# Varying an antibody interface against Ycf34

An arginine projects from a helix of the bacterial iron-sulfur protein Ycf34, offering a binder both a charged tip and a long stem to pack against. The site around it takes in a polar loop and strands bearing hydrophobic side chains. All structures and binding effects described here were predicted by computation, and none was measured.

Target, possibly a single domain: MCICVDCRWVDRCQAYHAVERQHGVDHLSDVPDFEPRSPRIHVSVMDLPGGGAGIEWDVRACSSFTPDPGRWGRLRPGQAVPD

Starting antibody Fv: VH: QVQLPESGPRLVKPSETLSLTCSVSGESSSKKKVYWTWIRQHPGKGLEWIGNINRKGTTAYSPSLKTRLTISIDTSKNQFYLRLNSATAADTAVYYCARETYWSSKGHPYRLPLDVWGQGTTVTVSS VL: DIVMTQSPLSLPVTPGEPASISCRSSQSEEQEYYWILVDWYLQKPGQSPQLLIYLYRYRASGVPDRFSGSGSGTYFTLKISRVEAEDVGVYYCMQEKLVIETFGQGTKVEIK

Predicted complex (target, then binder):
Amino acid sequence: MCICVDCRWVDRCQAYHAVERQHGVDHLSDVPDFEPRSPRIHVSVMDLPGGGAGIEWDVRACSSFTPDPGRWGRLRPGQAVPD
Amino acid sequence: QVQLPESGPRLVKPSETLSLTCSVSGESSSKKKVYWTWIRQHPGKGLEWIGNINRKGTTAYSPSLKTRLTISIDTSKNQFYLRLNSATAADTAVYYCARETYWSSKGHPYRLPLDVWGQGTTVTVSS
Amino acid sequence: DIVMTQSPLSLPVTPGEPASISCRSSQSEEQEYYWILVDWYLQKPGQSPQLLIYLYRYRASGVPDRFSGSGSGTYFTLKISRVEAEDVGVYYCMQEKLVIETFGQGTKVEIK
């Protein structure tokens, strides 16, 4: 689970932008301008049946995390929060 | 079959802008999960990533080139572009375009980085 | 910020023998343990590069099973179990961190 969805920087954050890219989802911003300090990105890789890899890709800790609970949902009302 | 021919002037004068076009054929440049990429290779040297762009114009740039670099896309023409301002002899290289694909399969994200490459085009920066 | 350091830079081989190429990321182990977005490419003489290995260990489509990748932490290895003449060229590792991609210097593999 990515903590960034409850971070005030989520729509500007370069780390969350990378999470969005890895998940193939629309970016909250085309030009993320916030560089987080020490984001801890967790990647889990699993073998898929028939070859290839599945990926889980989240930020689980971050020195720049600034709590704003529910921020992602307020930016995208009516949409399910990712992950 | 996806193909990524590069085109543009092969000779650029110092201080002018290096401009290249990558034409995307065999798929749409507006595919949601694709990043269109520029890479270069100096004579007798290794590969250097320049940057990429997606269908909405979201870019990432190499930090060493960022101040001179613009990558853009025109999905109606199925093309993406490289502009490198203030060219010097150090920009002489073979320039490649390439594709990165992020695809969901069986509910999991899936990534194939730089899986299709163009043939490359040589650009010389010289008086 | 990432520097990918390959070793060796030149690797003369005899066909039929194994070969091994390493790549070390300058990312710190504390931040980088979970960043396994490392790929391997081969550029054969006169050709564009081609993807061999992605996510440090998965072979791309059409890549022979004599190629294998492994790694942990900041250290990654490409192995060729039995080198063939068609395997000559320059091998590059590449790592992605926060959408920035960085190639290693390359390892030139050639027949001695």

Antibody residues are marked VH or VL and numbered sequentially along each chain; unmarked residues belong to the target. Each variant was built on and compared with the template, the best design so far.

## The heavy chain along the helix and loop

VH Tyr35Pro/Pro109Thr was predicted to bind far more weakly. VH Tyr35, in CDR-H1, had packed against Arg21 and hydrogen-bonded to His27, while VH Pro109, in CDR-H3, only grazed Ala53 and Gly54. The variant gave no reliable pose. Losing the tyrosine could explain this, but so could a change in backbone shape at either position.

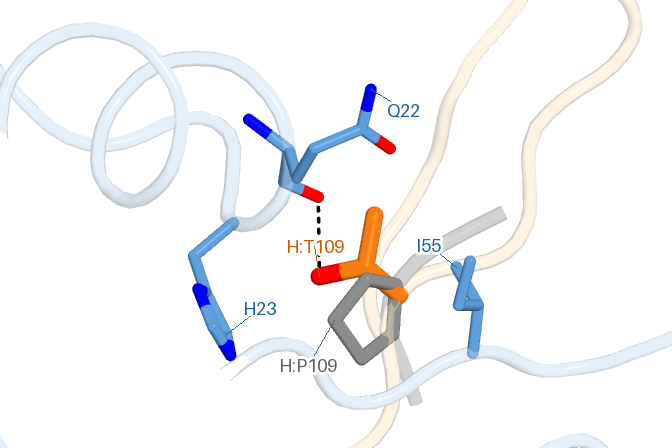
VH Pro109Thr near Gln22, His23 and Ile55, with the old side chain gray, the new one orange and target residues blue. Throughout, dashed lines are the polar contacts of just the one model drawn; a bond that most other predictions lack is treated as absent in the text.

VH Tyr102Pro with VL Val38Leu ranked worse. The CDR-H3 tyrosine had lain against Arg21 and Gln22, contacts that proline did not keep. VL position 38 had no lasting contact in either form, so the missing ring was the likelier cause.

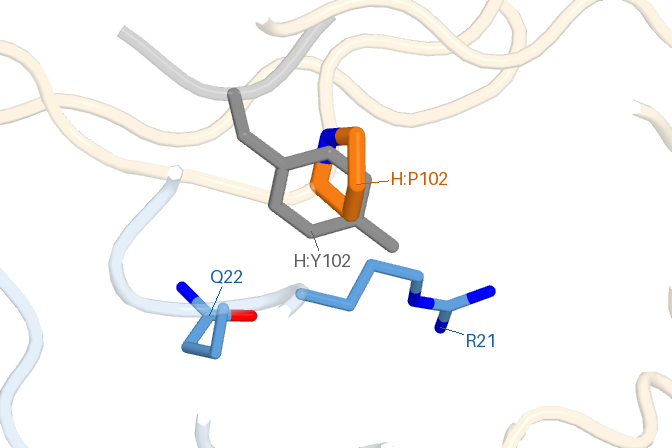
VH Tyr102Pro beside Arg21 and Gln22, with the old binder laid onto the new pose.

With VH Arg55Phe/Tyr110Phe, predicted binding was essentially unchanged. CDR-H2 lost the salt bridge from VH Arg55 to Asp26. The ring at VH 110 moved from Gly52 and Ala53 to Leu48, and VH Pro109 gained packing against Glu56. Either the bridge mattered little or the new packing offset it.

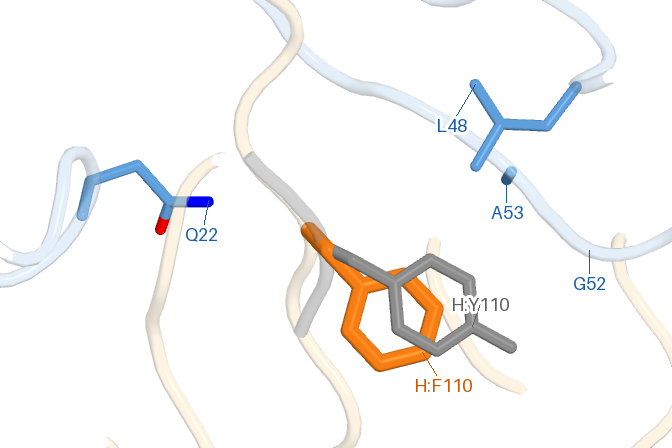
VH Tyr110Phe among Gln22, Leu48, Gly52 and Ala53.

VH Lys32Tyr/Lys56Thr also ranked about level with the template. VH position 32 merely brushed Gly24 before and after, while threonine gave up the salt bridge from VH Lys56 to Asp26. This bridge too appeared dispensable, perhaps because water competes well for charges on a surface loop.

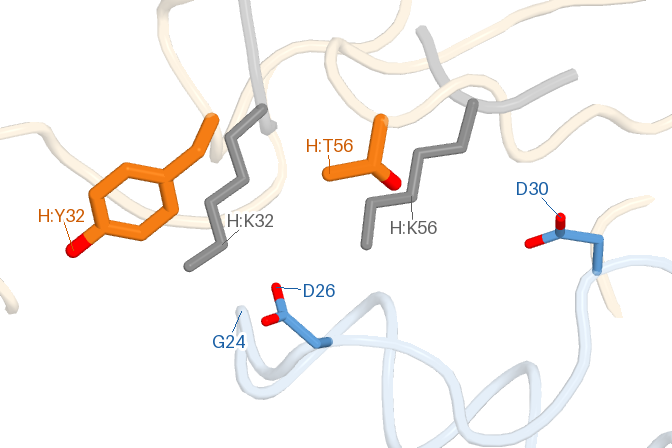
VH Lys32Tyr/Lys56Thr near Gly24, Asp26 and Asp30.

## The strands and their surroundings

VL Leu55Met/Arg57Trp, in CDR-L2, was expected to reduce affinity. Methionine kept the leucine's contact with Ile55 and added Ala53, but tryptophan hardly reached Val45. Despite gains on VH, including a hydrogen bond to Gly24, VL Ile36 lost its packing against Val43 and Val45. The new side chains may have unsettled that hydrophobic fit.

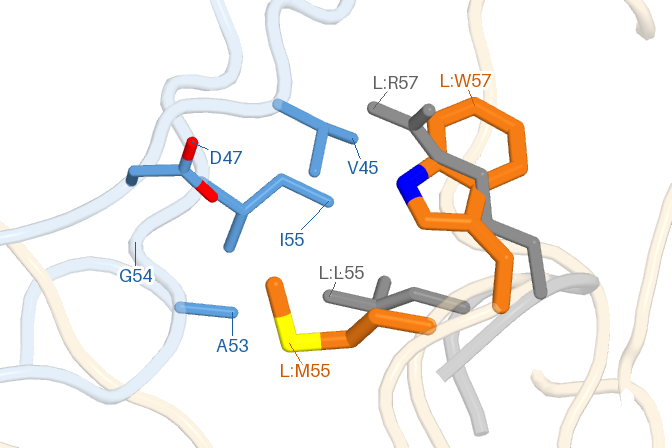
VL Leu55Met/Arg57Trp near Val45, Asp47, Ala53 and Ile55.

VH Arg111Phe with VL Leu37Ser was predicted to bind worse. Phenylalanine packed against Ile55, which arginine had only skimmed, but serine left Trp57 without its CDR-L1 leucine partner. Val43 also exchanged VL Ile36 for VL Trp35. A small polar group was probably a poor replacement beside the broad indole of Trp57.

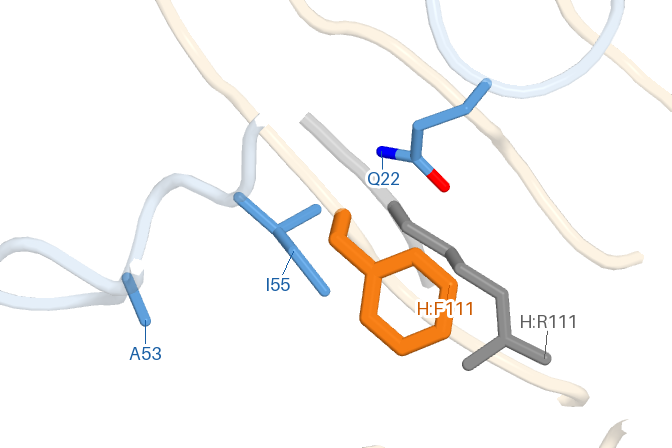
VH Arg111Phe near Gln22, Ala53 and Ile55.

VH Tyr35Arg with VL Tyr58Arg ranked far worse. VL Tyr58 had covered Val45, Asp47, Gly52 and Ala53 and hydrogen-bonded to Asp47, and VH Tyr35 had rested on Arg21. No dependable pose emerged. Removing both rings plausibly cost much packing, and the new VH arginine may have been repelled by Arg21.

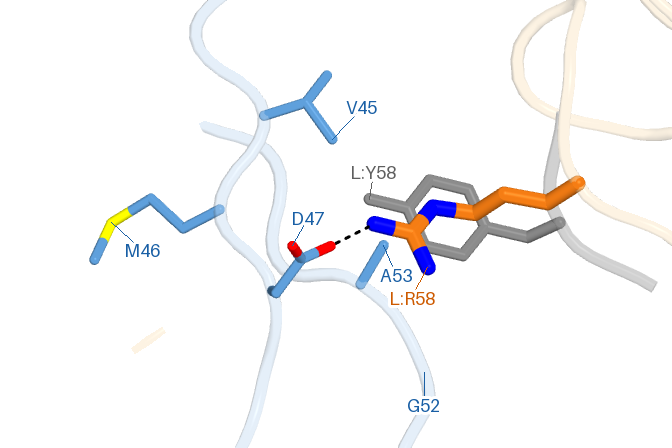
VL Tyr58Arg near Val45, Asp47, Gly52 and Ala53.

VL Ile36Lys/Leu98Phe left predicted binding about the same. Lysine preserved the packing on Val43 and Val45, presumably through its hydrocarbon stem, and hydrogen-bonded to the Val43 backbone. In CDR-L3, phenylalanine kept Ala15 and added Gln14. The extra contacts brought no net benefit.

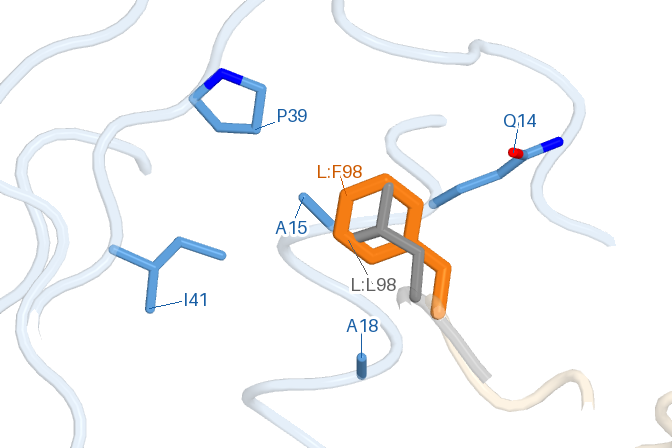
VL Leu98Phe near Gln14, Ala15, Ala18 and Ile41.

## Around Arg21 and His27

Predicted binding was reduced for VH Thr58Asp with VL Leu55Phe. The CDR-H2 threonine had packed against His27 and Asp30 and hydrogen-bonded to Asp30. Aspartate bonded to His27 instead, and VH Tyr35 lost its own bond to that histidine. Phenylalanine retained Ile55 and added Ala53. A charge at VH 58 may have disturbed the polar network, though the bulkier VL residue could also have contributed.

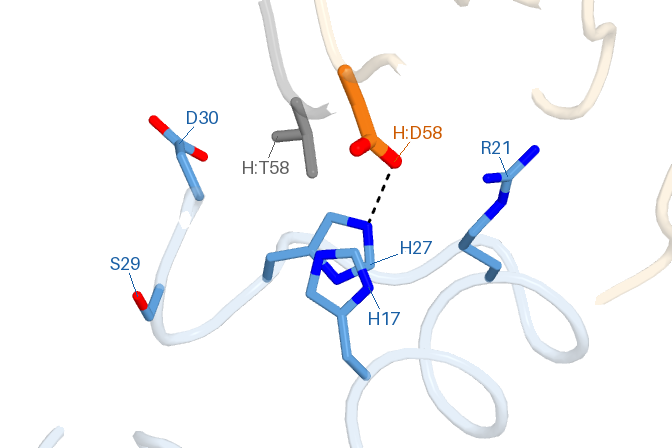
VH Thr58Asp near Arg21, His27 and Asp30.

VH Thr58Lys/Pro109Leu was expected to reduce affinity sharply. Lysine might seem a natural partner for Asp30, yet the variant could not be placed with confidence, leaving no contacts to interpret. Both charged replacements of VH Thr58 had now appeared in poorer variants, suggesting that a small neutral hydroxyl fitted best. Both variants lacking VH Pro109 had lost a reliable pose, hinting that its rigidity shaped CDR-H3.

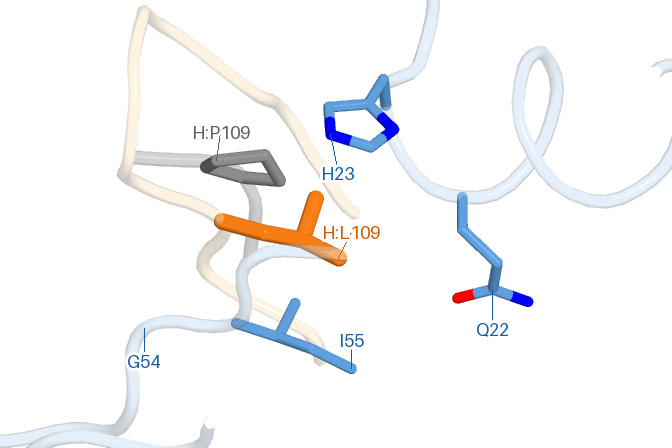
VH Pro109Leu near Gln22, His23, Gly54 and Ile55.

VL Leu37Ala/Val99Lys was predicted to bind more weakly. Alanine, like serine earlier, did not hold Trp57. In CDR-L3, lysine kept Ala18 and hydrogen-bonded to His17 but gave up the valine's packing against Arg21. The new bond apparently did not repay the lost nonpolar contact.

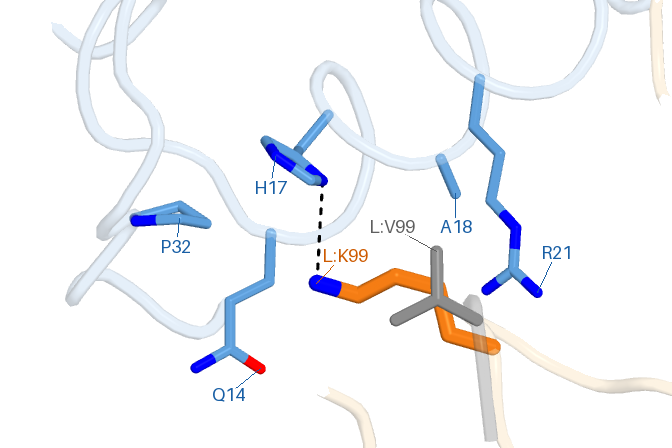
VL Val99Lys near His17, Ala18 and Arg21.

For VH Lys33Leu/Tyr35Trp, predicted binding was roughly unchanged. Leucine lay against Gly24 as lysine had, and tryptophan packed against Arg21 and His27 without the tyrosine's hydrogen bond. VL Tyr34 gained Trp57, while VL Leu55 lost Ile55. Set beside the proline and arginine variants, this suggested that the ring at VH 35 mattered more than its hydroxyl.

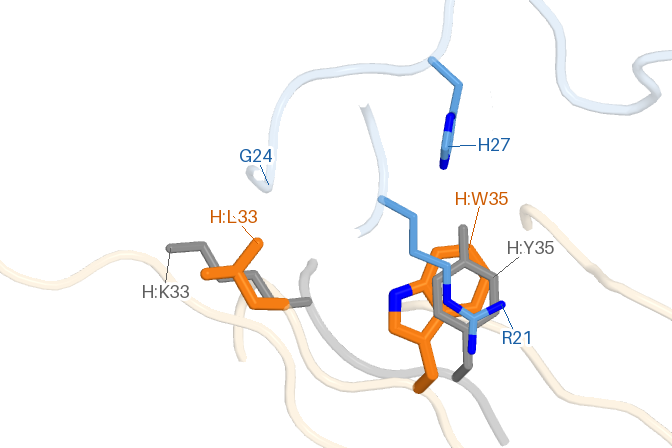
VH Lys33Leu/Tyr35Trp beside Arg21, Gly24 and His27.

## The third CDRs and their neighbours

VH Tyr110Ala with VL Glu96Leu was predicted to bind more tightly. The tyrosine had packed against Gly52 and Ala53, whereas alanine lightly touched Gln22 and the strand from Ala53 to Ile55. Glutamate had been at the fringe of Arg21, and leucine made no persistent contact. Elsewhere, VL Gln31 hydrogen-bonded to the Pro39 backbone and VL Leu98 gained Ala18, while VH Thr58 stopped packing against Asp30. Less bulk may have let the antibody settle differently, but neither substitution was tested alone. This variant became the template.

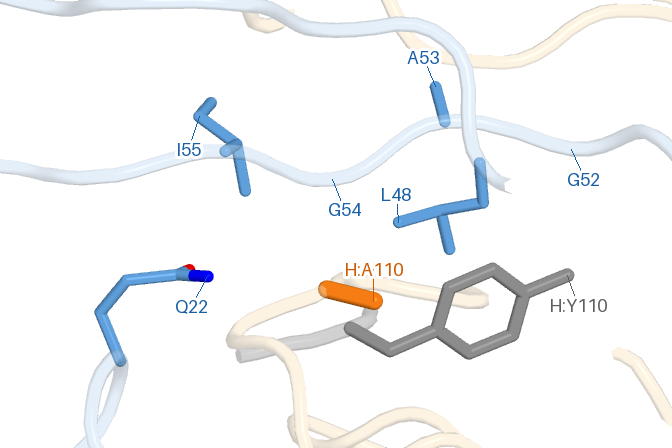
VH Tyr110Ala near Gln22, Gly52, Ala53 and Ile55.

VH Lys33Arg/Lys106Ser was expected to enhance affinity further. Arginine packed against Gly24 and hydrogen-bonded to its backbone, just as lysine did in the new template. VH position 106 stayed peripheral, shifting from Pro49 to Leu48. VH His108 gained packing on Gly54, and VL Leu55 lost Ile55. These small changes did not clearly explain the improvement. Both substitutions were carried into the template.

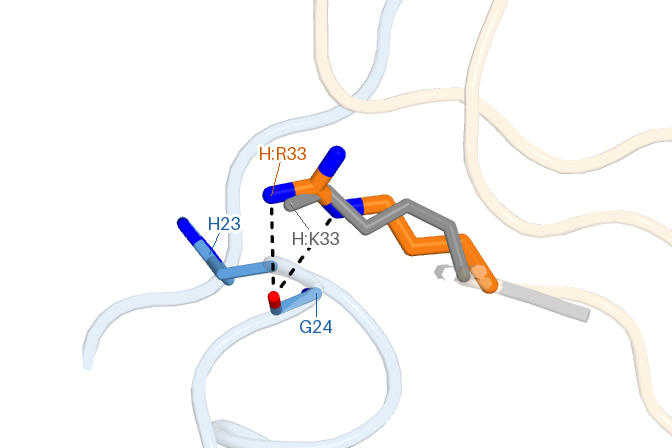
VH Lys33Arg beside His23 and Gly24.

VH Asn52Asp with VL Leu98Pro ranked far worse. The CDR-H2 asparagine's hydrogen bond to Arg21 became a salt bridge, and VH Glu100 also paired with that arginine. Proline kept Ala18, lost Ala15, and gained Trp57 and a backbone hydrogen bond to Gln22. Meanwhile VH Tyr35 lost a hydrogen bond to Arg21, and VH His108 lost its packing on Gly54 and its bond to Glu56. The rearrangement seemingly cost more than the charge pairs returned.

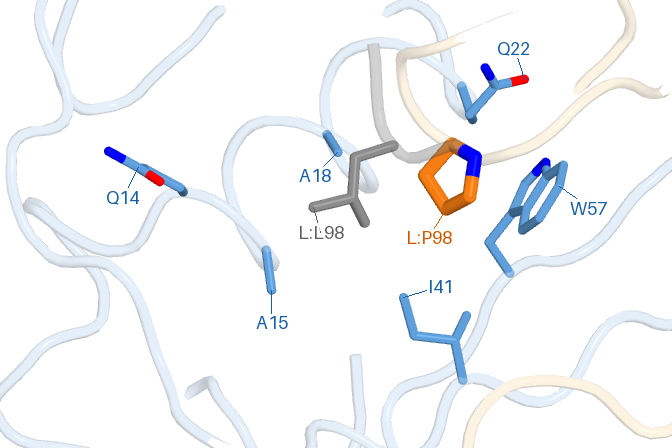
VL Leu98Pro near Ala15, Ala18, Gln22 and Trp57.

## What the predictions favor

The best design combined VH Lys33Arg/Lys106Ser/Tyr110Ala with VL Glu96Leu. It was predicted to bind far better than the starting antibody, with moderate confidence in the modelled interface.

Final design: VH: QVQLPESGPRLVKPSETLSLTCSVSGESSSKKRVYWTWIRQHPGKGLEWIGNINRKGTTAYSPSLKTRLTISIDTSKNQFYLRLNSATAADTAVYYCARETYWSSSGHPARLPLDVWGQGTTVTVSS VL: DIVMTQSPLSLPVTPGEPASISCRSSQSEEQEYYWILVDWYLQKPGQSPQLLIYLYRYRASGVPDRFSGSGSGTYFTLKISRVEAEDVGVYYCMQLKLVIETFGQGTKVEIK

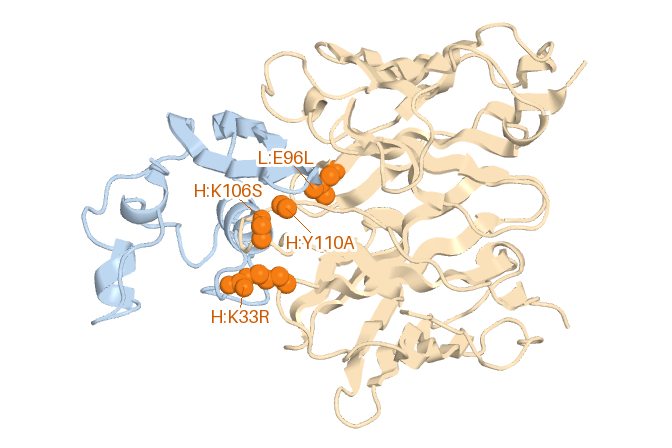
The final complex, with the target pale blue, the antibody pale orange and side chains that differ from the start as orange spheres.

Because substitutions always came in pairs, preferences at single positions remain inferences. Around Arg21, the predictions favor aromatic rings at VH 35 and 102, neutral asparagine at VH 52, and hydrophobic residues at VL 98 and 99 against the helix. His27 and Asp30 suit threonine at VH 58, and Gly24 accepts a backbone hydrogen bond from VH Arg33.

Along the strands, they favor leucine at VL 37 for Trp57, a hydrocarbon surface at VL 36 for Val43 and Val45, and tyrosine at VL 58 for Asp47 and its neighbours. CDR-H3 appears to prefer proline at VH 109 and a small residue at VH 110. In the final model their backbones hydrogen-bonded to Ile55 and Gln22 respectively, while VH His108 bonded to Glu56 and VL Leu96 reached Trp57.

The predictions argue against removing the rings around Arg21, shrinking VL Leu37, enlarging VL Leu55, charging VH 58 or replacing VH Pro109. Salt bridges appear less valuable on this target than well-fitted packing and neutral hydrogen bonds.